# Substitutions in an antibody Fv against a Parabacteroides DUF4248 protein

The target was a DUF4248 domain-containing protein from Parabacteroides.

Target sequence: MEDKKTQLSPWGRAYGVTEFAQLYFPGHTPVIAYKRMWEWIRTSRGLKAKLEAAGWMKFQKLYTPKQVGVLIEHLGEP

Starting Fv (heavy chain H: and light chain L:, each numbered sequentially): VH: QVQLVQSGAEVKKPGSSVKVSCKASGGTFEFLNIHWVRQAPGQGLEWIGRIIAVFDATNYNQKFKGRATITADKSTSTAYMELSSLRSEDTAVYYCARLLGSDGRYSYYWGQGTLVTVSS VL: QIQLTQSPSSLSASVGDRVTITCSASSSVRLFYWYQQKPGKAPKAWIYYGSTLASGVPSRFSGSGSGTDYTLTISSLQPEDFATYYCQQSYSGRWTFGGGTKVEIK

Predicted structure:
């Protein structure tokens, strides 16, 4: 706990996988946004491995805060 | 501590091109995500574009579409911004910027700036 | 393209004054930032996500707002606060900056 006015970034919490994908792909349905996000993750040389090291598993419906951090670090902010 | 170190100042003639580099130092970075911003003398900040290096995915301000090219070399942790068909209005300090952090704590870090002067 | 209109473009104030800078977006923004810039220096991220102070930013600074309307406030202006402040938005990785507000000593 570093600051008495604890104000957290939007990336310090868990996100639904479709909720998070729609931040990058606004104007798409939840299903389409997630498919596009998964394509980015799957085709990256190192992103999928880093997510797995952060505890990611197939078919999970949430990204944990740690996994959100991995995504933000690789993709930048939506 | 991570720093963004940019290439030195350049003087260019109208019609030529300039390529500014931005090297991440203080570590090895295989996943560069770099924004480029410029500031003409006495003027405000203007976004040029960004690259998500792992995908070679770029977004450009429409104003610079066709003239700006942003690239990255992951093996050297260096991003580049090339601006072609230079005009006197392109005289500016060019900055690179990157988000860094973890565990919900993120900050934007900026390079020191590169002055590009376009004059005849 | 989202446009940011920053007001005022400049202001003169005395040490100890309360200063308010506004930034209005042409449509709802997703991520919103304030930067401080001093002459000859790169901008510094100052306030994140509308209200979160960057590390080392004094508590006399605050940010508020959501959607299209954002405000930066300095409760009691200090000599080191004379600078130009820029608002910035990010939507799907695309940035836009406001025109800047130059804060000068009276």
């Amino acid at each position: 706990m570093e600051d008495k006015k604890t104000q957290l970034s939007p990336w310090g919490r868990a996100y639904g996988v479709t909720e998070f994908a729609q931040l990058y792909f606004p104007g798409h349905t939840p299903v389409i946004a997630y498919k596009r996000m998964w394509e980015w993750i799957r085709t990256s040389r190192g992103l999928k491995a880093k997510l797995e090291a952060a505890g990611w598993m197939k078919f999970q419906k949430l990204y944990t805060p740690k996994q959100v951090g991995v995504l933000i670090e690789h993709l930048g902010e939506p | 501590q991570v720093q963004l170190v940019q290439s030195g100042a350049e003087v260019k003639k109208p019609g030529s091109s300039v390529k500014v580099s931005c090297k991440a130092s203080g570590g090895t970075f295989e996943f560069l995500n770099i924004h480029w911003v410029r500031q003409a003398p006495g003027q405000g900040l203007e976004w040029i574009g960004r690259i998500i290096a792992v995908f070679d995915a770029t977004n450009y301000n429409q104003k610079f579409k066709g003239r700006a090219t942003i690239t990255a070399d992951k093996s050297t942790s260096t991003a580049y911004m090339e601006l072609s068909s230079l005009r006197s209005e392109d005289t500016a300090v060019y900055y690179c910027a990157r988000l860094l952090g973890s565990d919900g704590r993120y900050s934007y870090y900026w390079g020191q700036g590169t002055l590009v002067t376009v004059s005849s | 393209q989202i446009q940011l209109t920053q007001s005022p473009s400049s202001l003169s104030a005395s040490v100890g004054d309360r200063v308010t800078i506004t930034c209005s977006a042409s449509s709802s923004v997703r991520l919103f930032y304030w930067y401080q810039q001093k002459p000859g220096k790169a901008p510094k991220a100052w306030i994140y996500y509308g209200s979160t102070l960057a590390s080392g930013v004094p508590s006399r600074f605050s940010g508020s707002g959501s959607g299209t309307d954002y405000t930066l406030t300095i409760s009691s202006l200090q000599p080191e606060d004379f600078a130009t402040y820029y608002c910035q938005q990010s939507y799907s990785g695309r940035w836009t900056f406001g025109g800047g507000t130059k804060v000068e000593i009276k």

All structures and changes in binding described here were predicted by computation, not measured.

## Design 1: L:Y49R

The binder's L:Y49 lay against target residues S9, P10 and E77 and hydrogen-bonded to W11 and E77. L:Y49R left the Fv a far weaker predicted binder, so the starting sequence remained the parent. Arginine kept only the P10 contact, suggesting that a flexible cation could not replace the ring and hydroxyl, even near a glutamate.

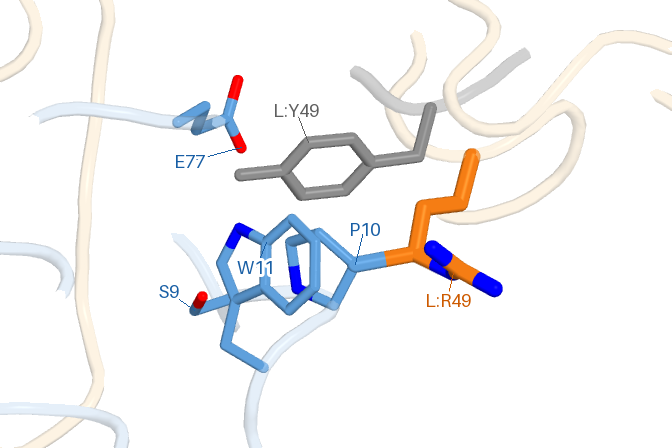
L:Y49R beside target S9, P10, W11 and E77, with the old side chain gray, the new one orange and target residues blue. In every panel, a dashed line is a polar contact in that particular model; some don't hold up in repeat predictions, and the text doesn't count them.

## Design 2: H:L99Y

H:L99, in CDR-H3, touched target E77. With tyrosine there, the modelled interaction was essentially unaffected, and the parent stayed. The ring reached I72 and hydrogen-bonded to E77, but L:R30 lost its bond to the target's L23 backbone, perhaps offsetting the gain.

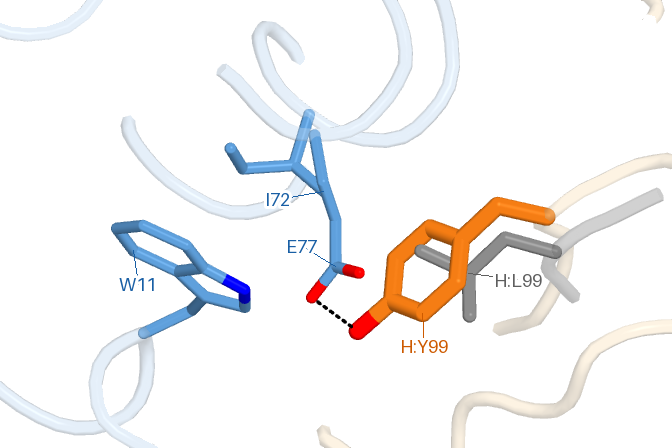
H:L99Y with target W11, I72 and E77.

## Design 3: H:L99F

The same leucine beside target E77 became phenylalanine. Due to H:L99F, the predicted interaction was reinforced, and this design became the parent. The ring met I72, G76 and E77, while L:S92 gained a bond to the target's L23 backbone. Phenylalanine probably filled the space better than leucine, without tyrosine's hydroxyl to accommodate.

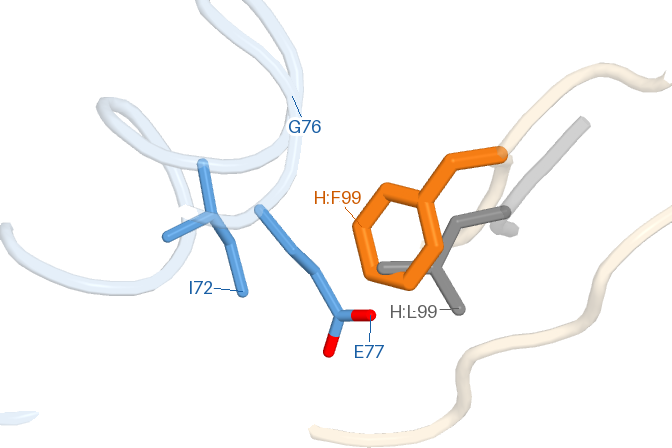
H:L99F with target I72, G76 and E77.

## Design 4: L:R30Y

L:R30, in CDR-L1, rested on target L23 and hydrogen-bonded to its backbone. Given L:R30Y, predicted binding rose, and the substitution was carried forward. Tyrosine settled against P10, W11 and L23 and hydrogen-bonded to Y15. This largely nonpolar patch likely suited a ring better than a charge.

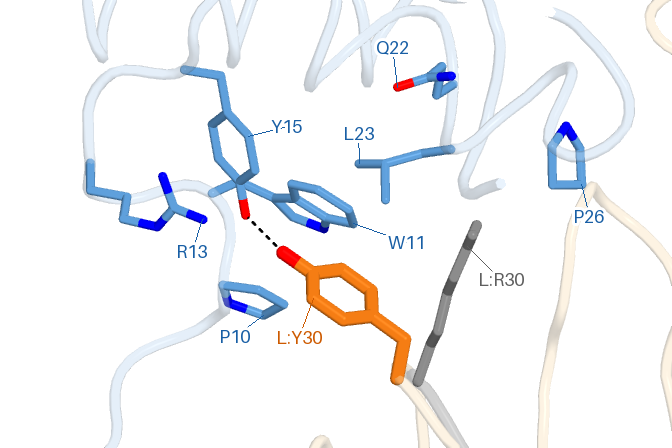
L:R30Y with target P10, W11, Y15 and L23.

## Design 5: H:F31R

H:F31, in CDR-H1, leaned on target E73 and H74. The H:F31R variant underperformed the parent in predicted binding and was dropped. Arginine kept H74 but sat near the target's positive K50, and the Fv shifted. Repulsion in that placement may have contributed.

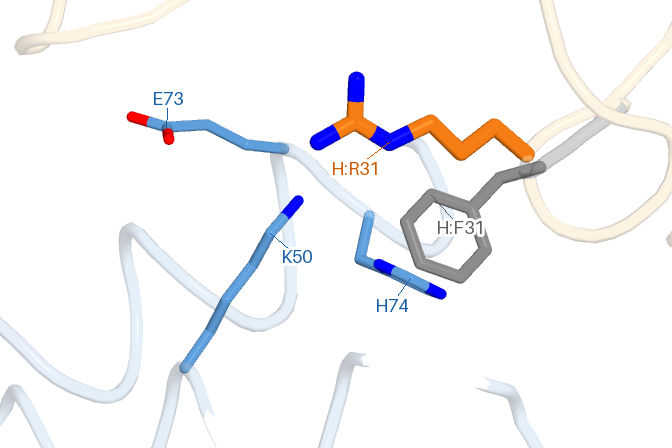
H:F31R with target K50, E73 and H74, the parent overlaid on the new pose.

## Design 6: H:E30R

H:E30 formed a salt bridge with target K50. For H:E30R, the model expected binding to fall, and the parent was retained. Arginine found no lasting partner and the pose moved, consistent with the charge reversal removing a useful attraction.

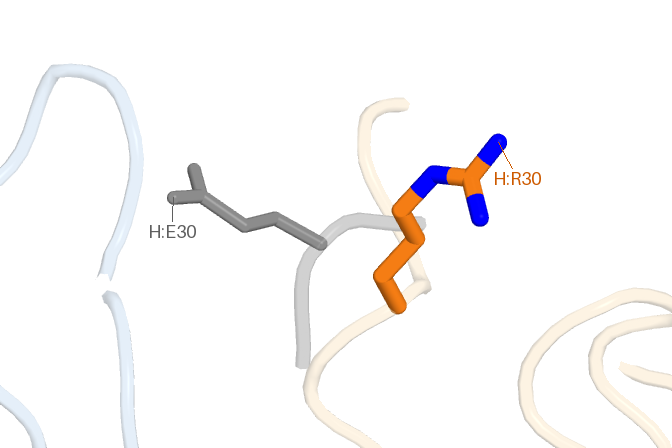
H:E30R, with the parent overlaid on the new pose.

## Design 7: H:F55D

H:F55, in CDR-H2, contacted target W40, S44 and L75. H:F55D made the Fv a weaker predicted binder and was not kept. Aspartate formed a salt bridge with R36 and a hydrogen bond with W40, but left S44 and L75. The new bonds may not have repaid the cost of stripping water from a charged group.

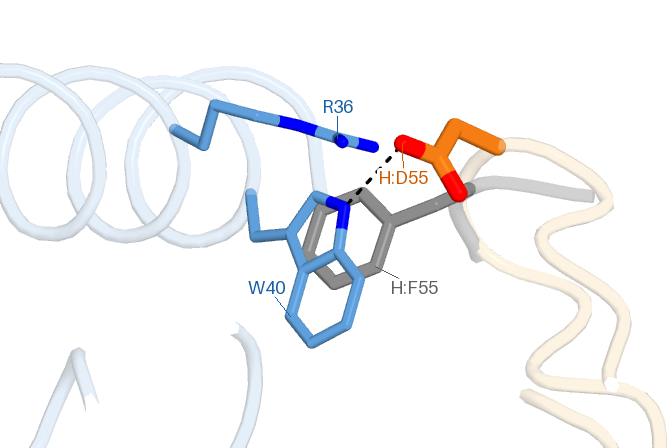
H:F55D with target R36 and W40, the parent overlaid on the new pose.

## Design 8: L:T52N

L:T52, in CDR-L2, only grazed target Q7 and L8. The computed interaction with the L:T52N variant suffered, so threonine stayed. Asparagine was just as marginal, yet the pose shifted and H:F55 came away from target S44 and L75. The local contacts did not explain this.

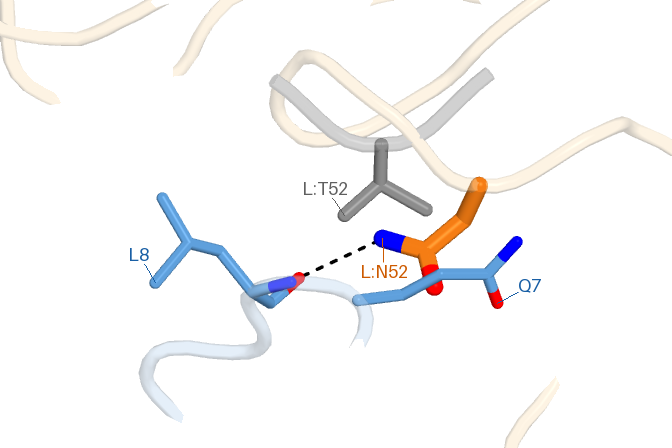
L:T52N with target Q7 and L8.

## Design 9: L:G93Y

L:G93, in CDR-L3, made faint contact with target E77 and P78. After L:G93Y, the modelled interaction was largely undisturbed, and the parent stood. Tyrosine reached Y24, so there was apparently room for a ring but little to gain from it.

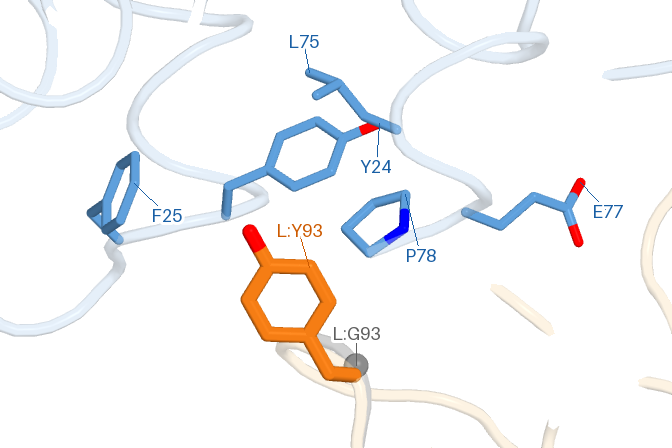
L:G93Y with target Y24, E77 and P78.

## Design 10: L:T52Y

L:T52, at the fringe of target Q7 and L8, became tyrosine. Predicted binding dropped, and the design was set aside. The ring rested on L8, while H:N33 lost its bond to the target's H74 backbone. Taken with the asparagine result, this suggested that compact threonine better suited the overall pose.

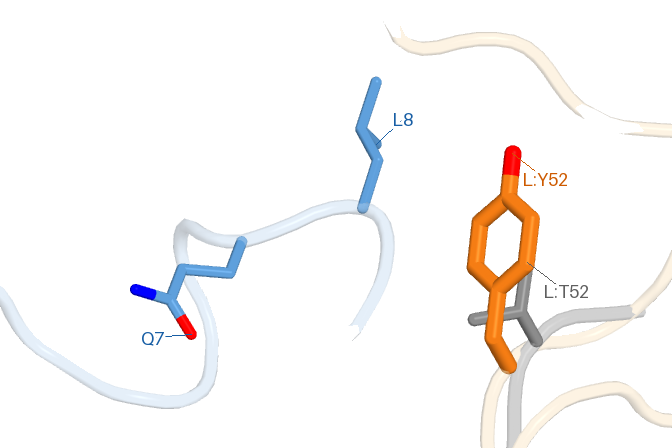
L:T52Y with target Q7 and L8.

## Design 11: H:F99T

H:F99 pressed against target I72, G76 and E77. In predicted binding, the H:F99T variant fell far short of the parent and was discarded. Threonine held no stable contact, the pose shifted, and H:I52 lost target W40. A short polar side chain probably left a gap where leucine and both rings had reached the target.

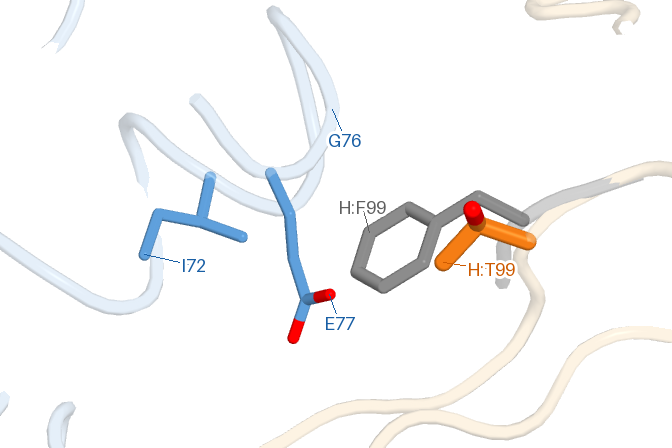
H:F99T with target I72, G76 and E77.

## Design 12: H:Y106R

H:Y106, in CDR-H3, lay against target S9, W11 and I72. Binding was expected to fall with H:Y106R, so tyrosine remained. In a shifted pose, arginine kept I72 and formed a salt bridge with E73, but gave up S9 and W11. Aromatic packing seemed worth more here than an ion pair.

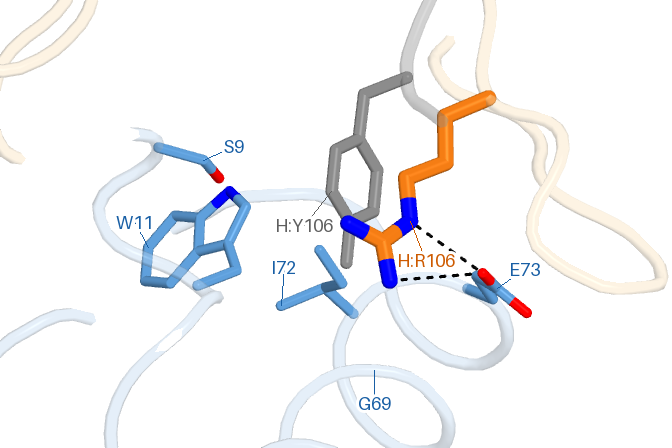
H:Y106R with target S9, W11, I72 and E73.

## Design 13: H:I52M

H:I52, in CDR-H2, touched target W40 and L75. H:I52M left a weaker binder in the prediction and was not adopted. Methionine kept both contacts and added Y24, but L:L31 and L:S90 lost their hold on target P78. Those losses, or the cost of ordering a flexible side chain, may have outweighed the extra reach.

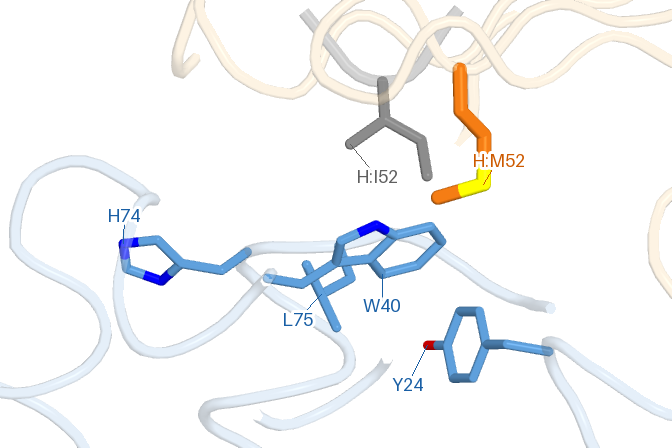
H:I52M with target Y24, W40 and L75.

## Design 14: H:F55N

H:F55, still against target W40, S44 and L75, became asparagine. The predicted interaction benefited, and this design became the parent. Asparagine hydrogen-bonded to S44, while neighbouring H:V54 gained contact with S44 and a backbone-to-backbone bond with R45. A small neutral amide probably let the two loops draw together, whereas aspartate had turned toward R36.

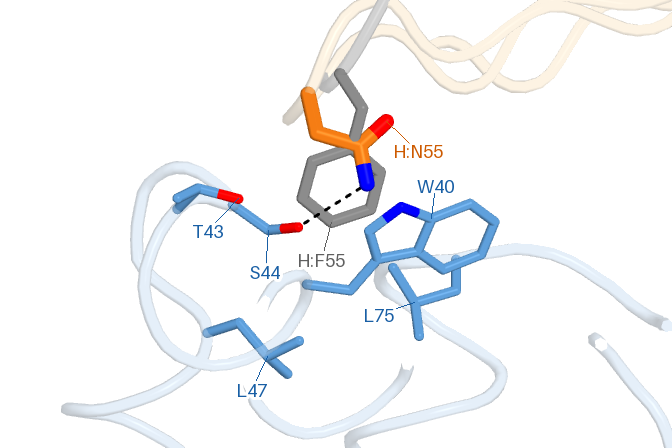
H:F55N with target W40, S44 and L75.

## Design 15: L:S92G

L:S92, in CDR-L3, touched target P26 and hydrogen-bonded to the Y24 backbone. The computed interaction was essentially undisturbed by L:S92G, and serine was retained. Glycine bonded through its own backbone to that of target L23, plausibly an even exchange.

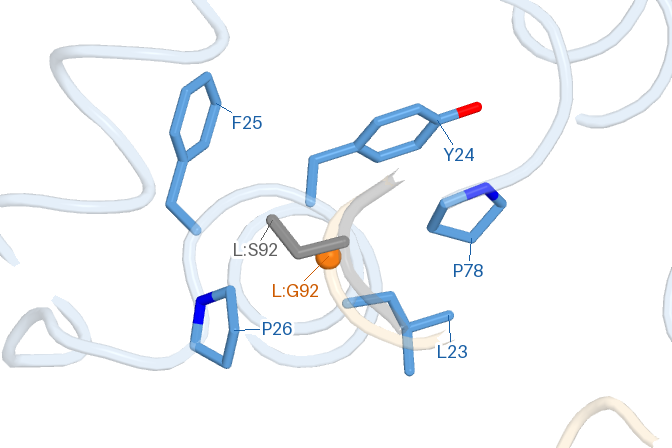
L:S92G with target L23, Y24 and P26.

## Design 16: H:F31K

H:F31 still rested on target E73 and H74. Given H:F31K, predicted binding stayed about level, and the parent was kept. Lysine lost H74 but formed a salt bridge with E73. Unlike arginine in the earlier parent, it found an opposite charge, which may have compensated for the ring.

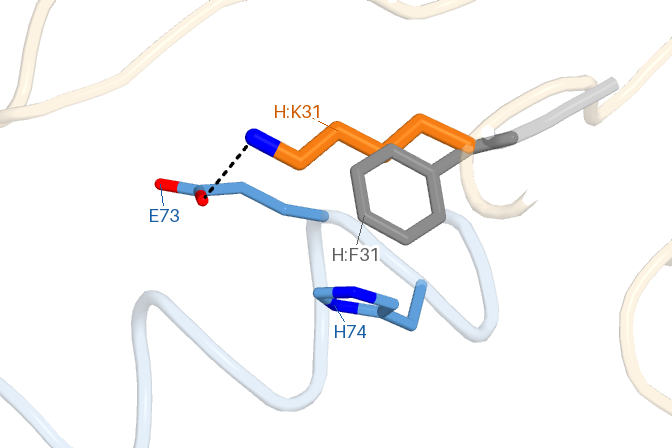
H:F31K with target E73 and H74.

## The best design

Design 14 ranked highest. It carried H:L99F, L:R30Y and H:F55N and was predicted to bind far better than the starting Fv, with a confidently modelled interface.

Final sequence: VH: QVQLVQSGAEVKKPGSSVKVSCKASGGTFEFLNIHWVRQAPGQGLEWIGRIIAVNDATNYNQKFKGRATITADKSTSTAYMELSSLRSEDTAVYYCARFLGSDGRYSYYWGQGTLVTVSS VL: QIQLTQSPSSLSASVGDRVTITCSASSSVYLFYWYQQKPGKAPKAWIYYGSTLASGVPSRFSGSGSGTDYTLTISSLQPEDFATYYCQQSYSGRWTFGGGTKVEIK

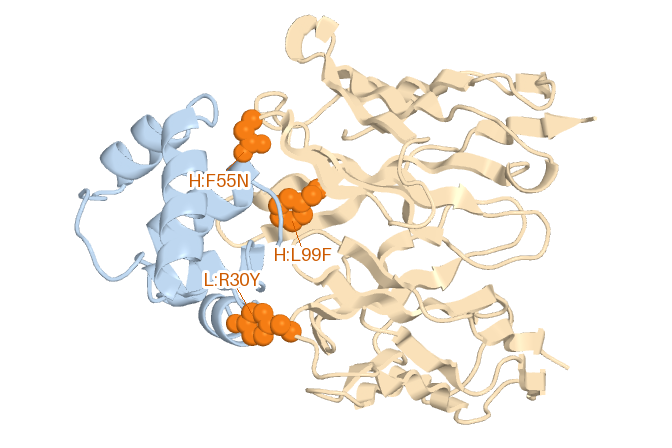
The final complex, with the target pale blue, the binder pale orange and side chains that differ from the start as orange spheres.

## What this target wants from a binder

The predictions favored aromatic side chains around target P10, W11, I72 and E77: phenylalanine at H:99 and tyrosine at L:30, L:49 and H:106. The largest predicted losses came from replacing the rings at L:49 and H:99. Beside target S44 they favored neutral asparagine at H:55, with isoleucine at H:52 covering W40 and L75. Threonine was preferred at L:52, and glutamate over arginine at H:30.

The substitutions to avoid were arginine in place of interface rings, aspartate at H:55, methionine at H:52, a small polar residue at H:99 and larger residues at L:52. Lysine at H:31, glycine at L:92 and tyrosine at L:93 were tolerated without predicted gain. An added contact or salt bridge was not enough by itself, so each is best weighed against the packing and hydrogen bonds it displaces.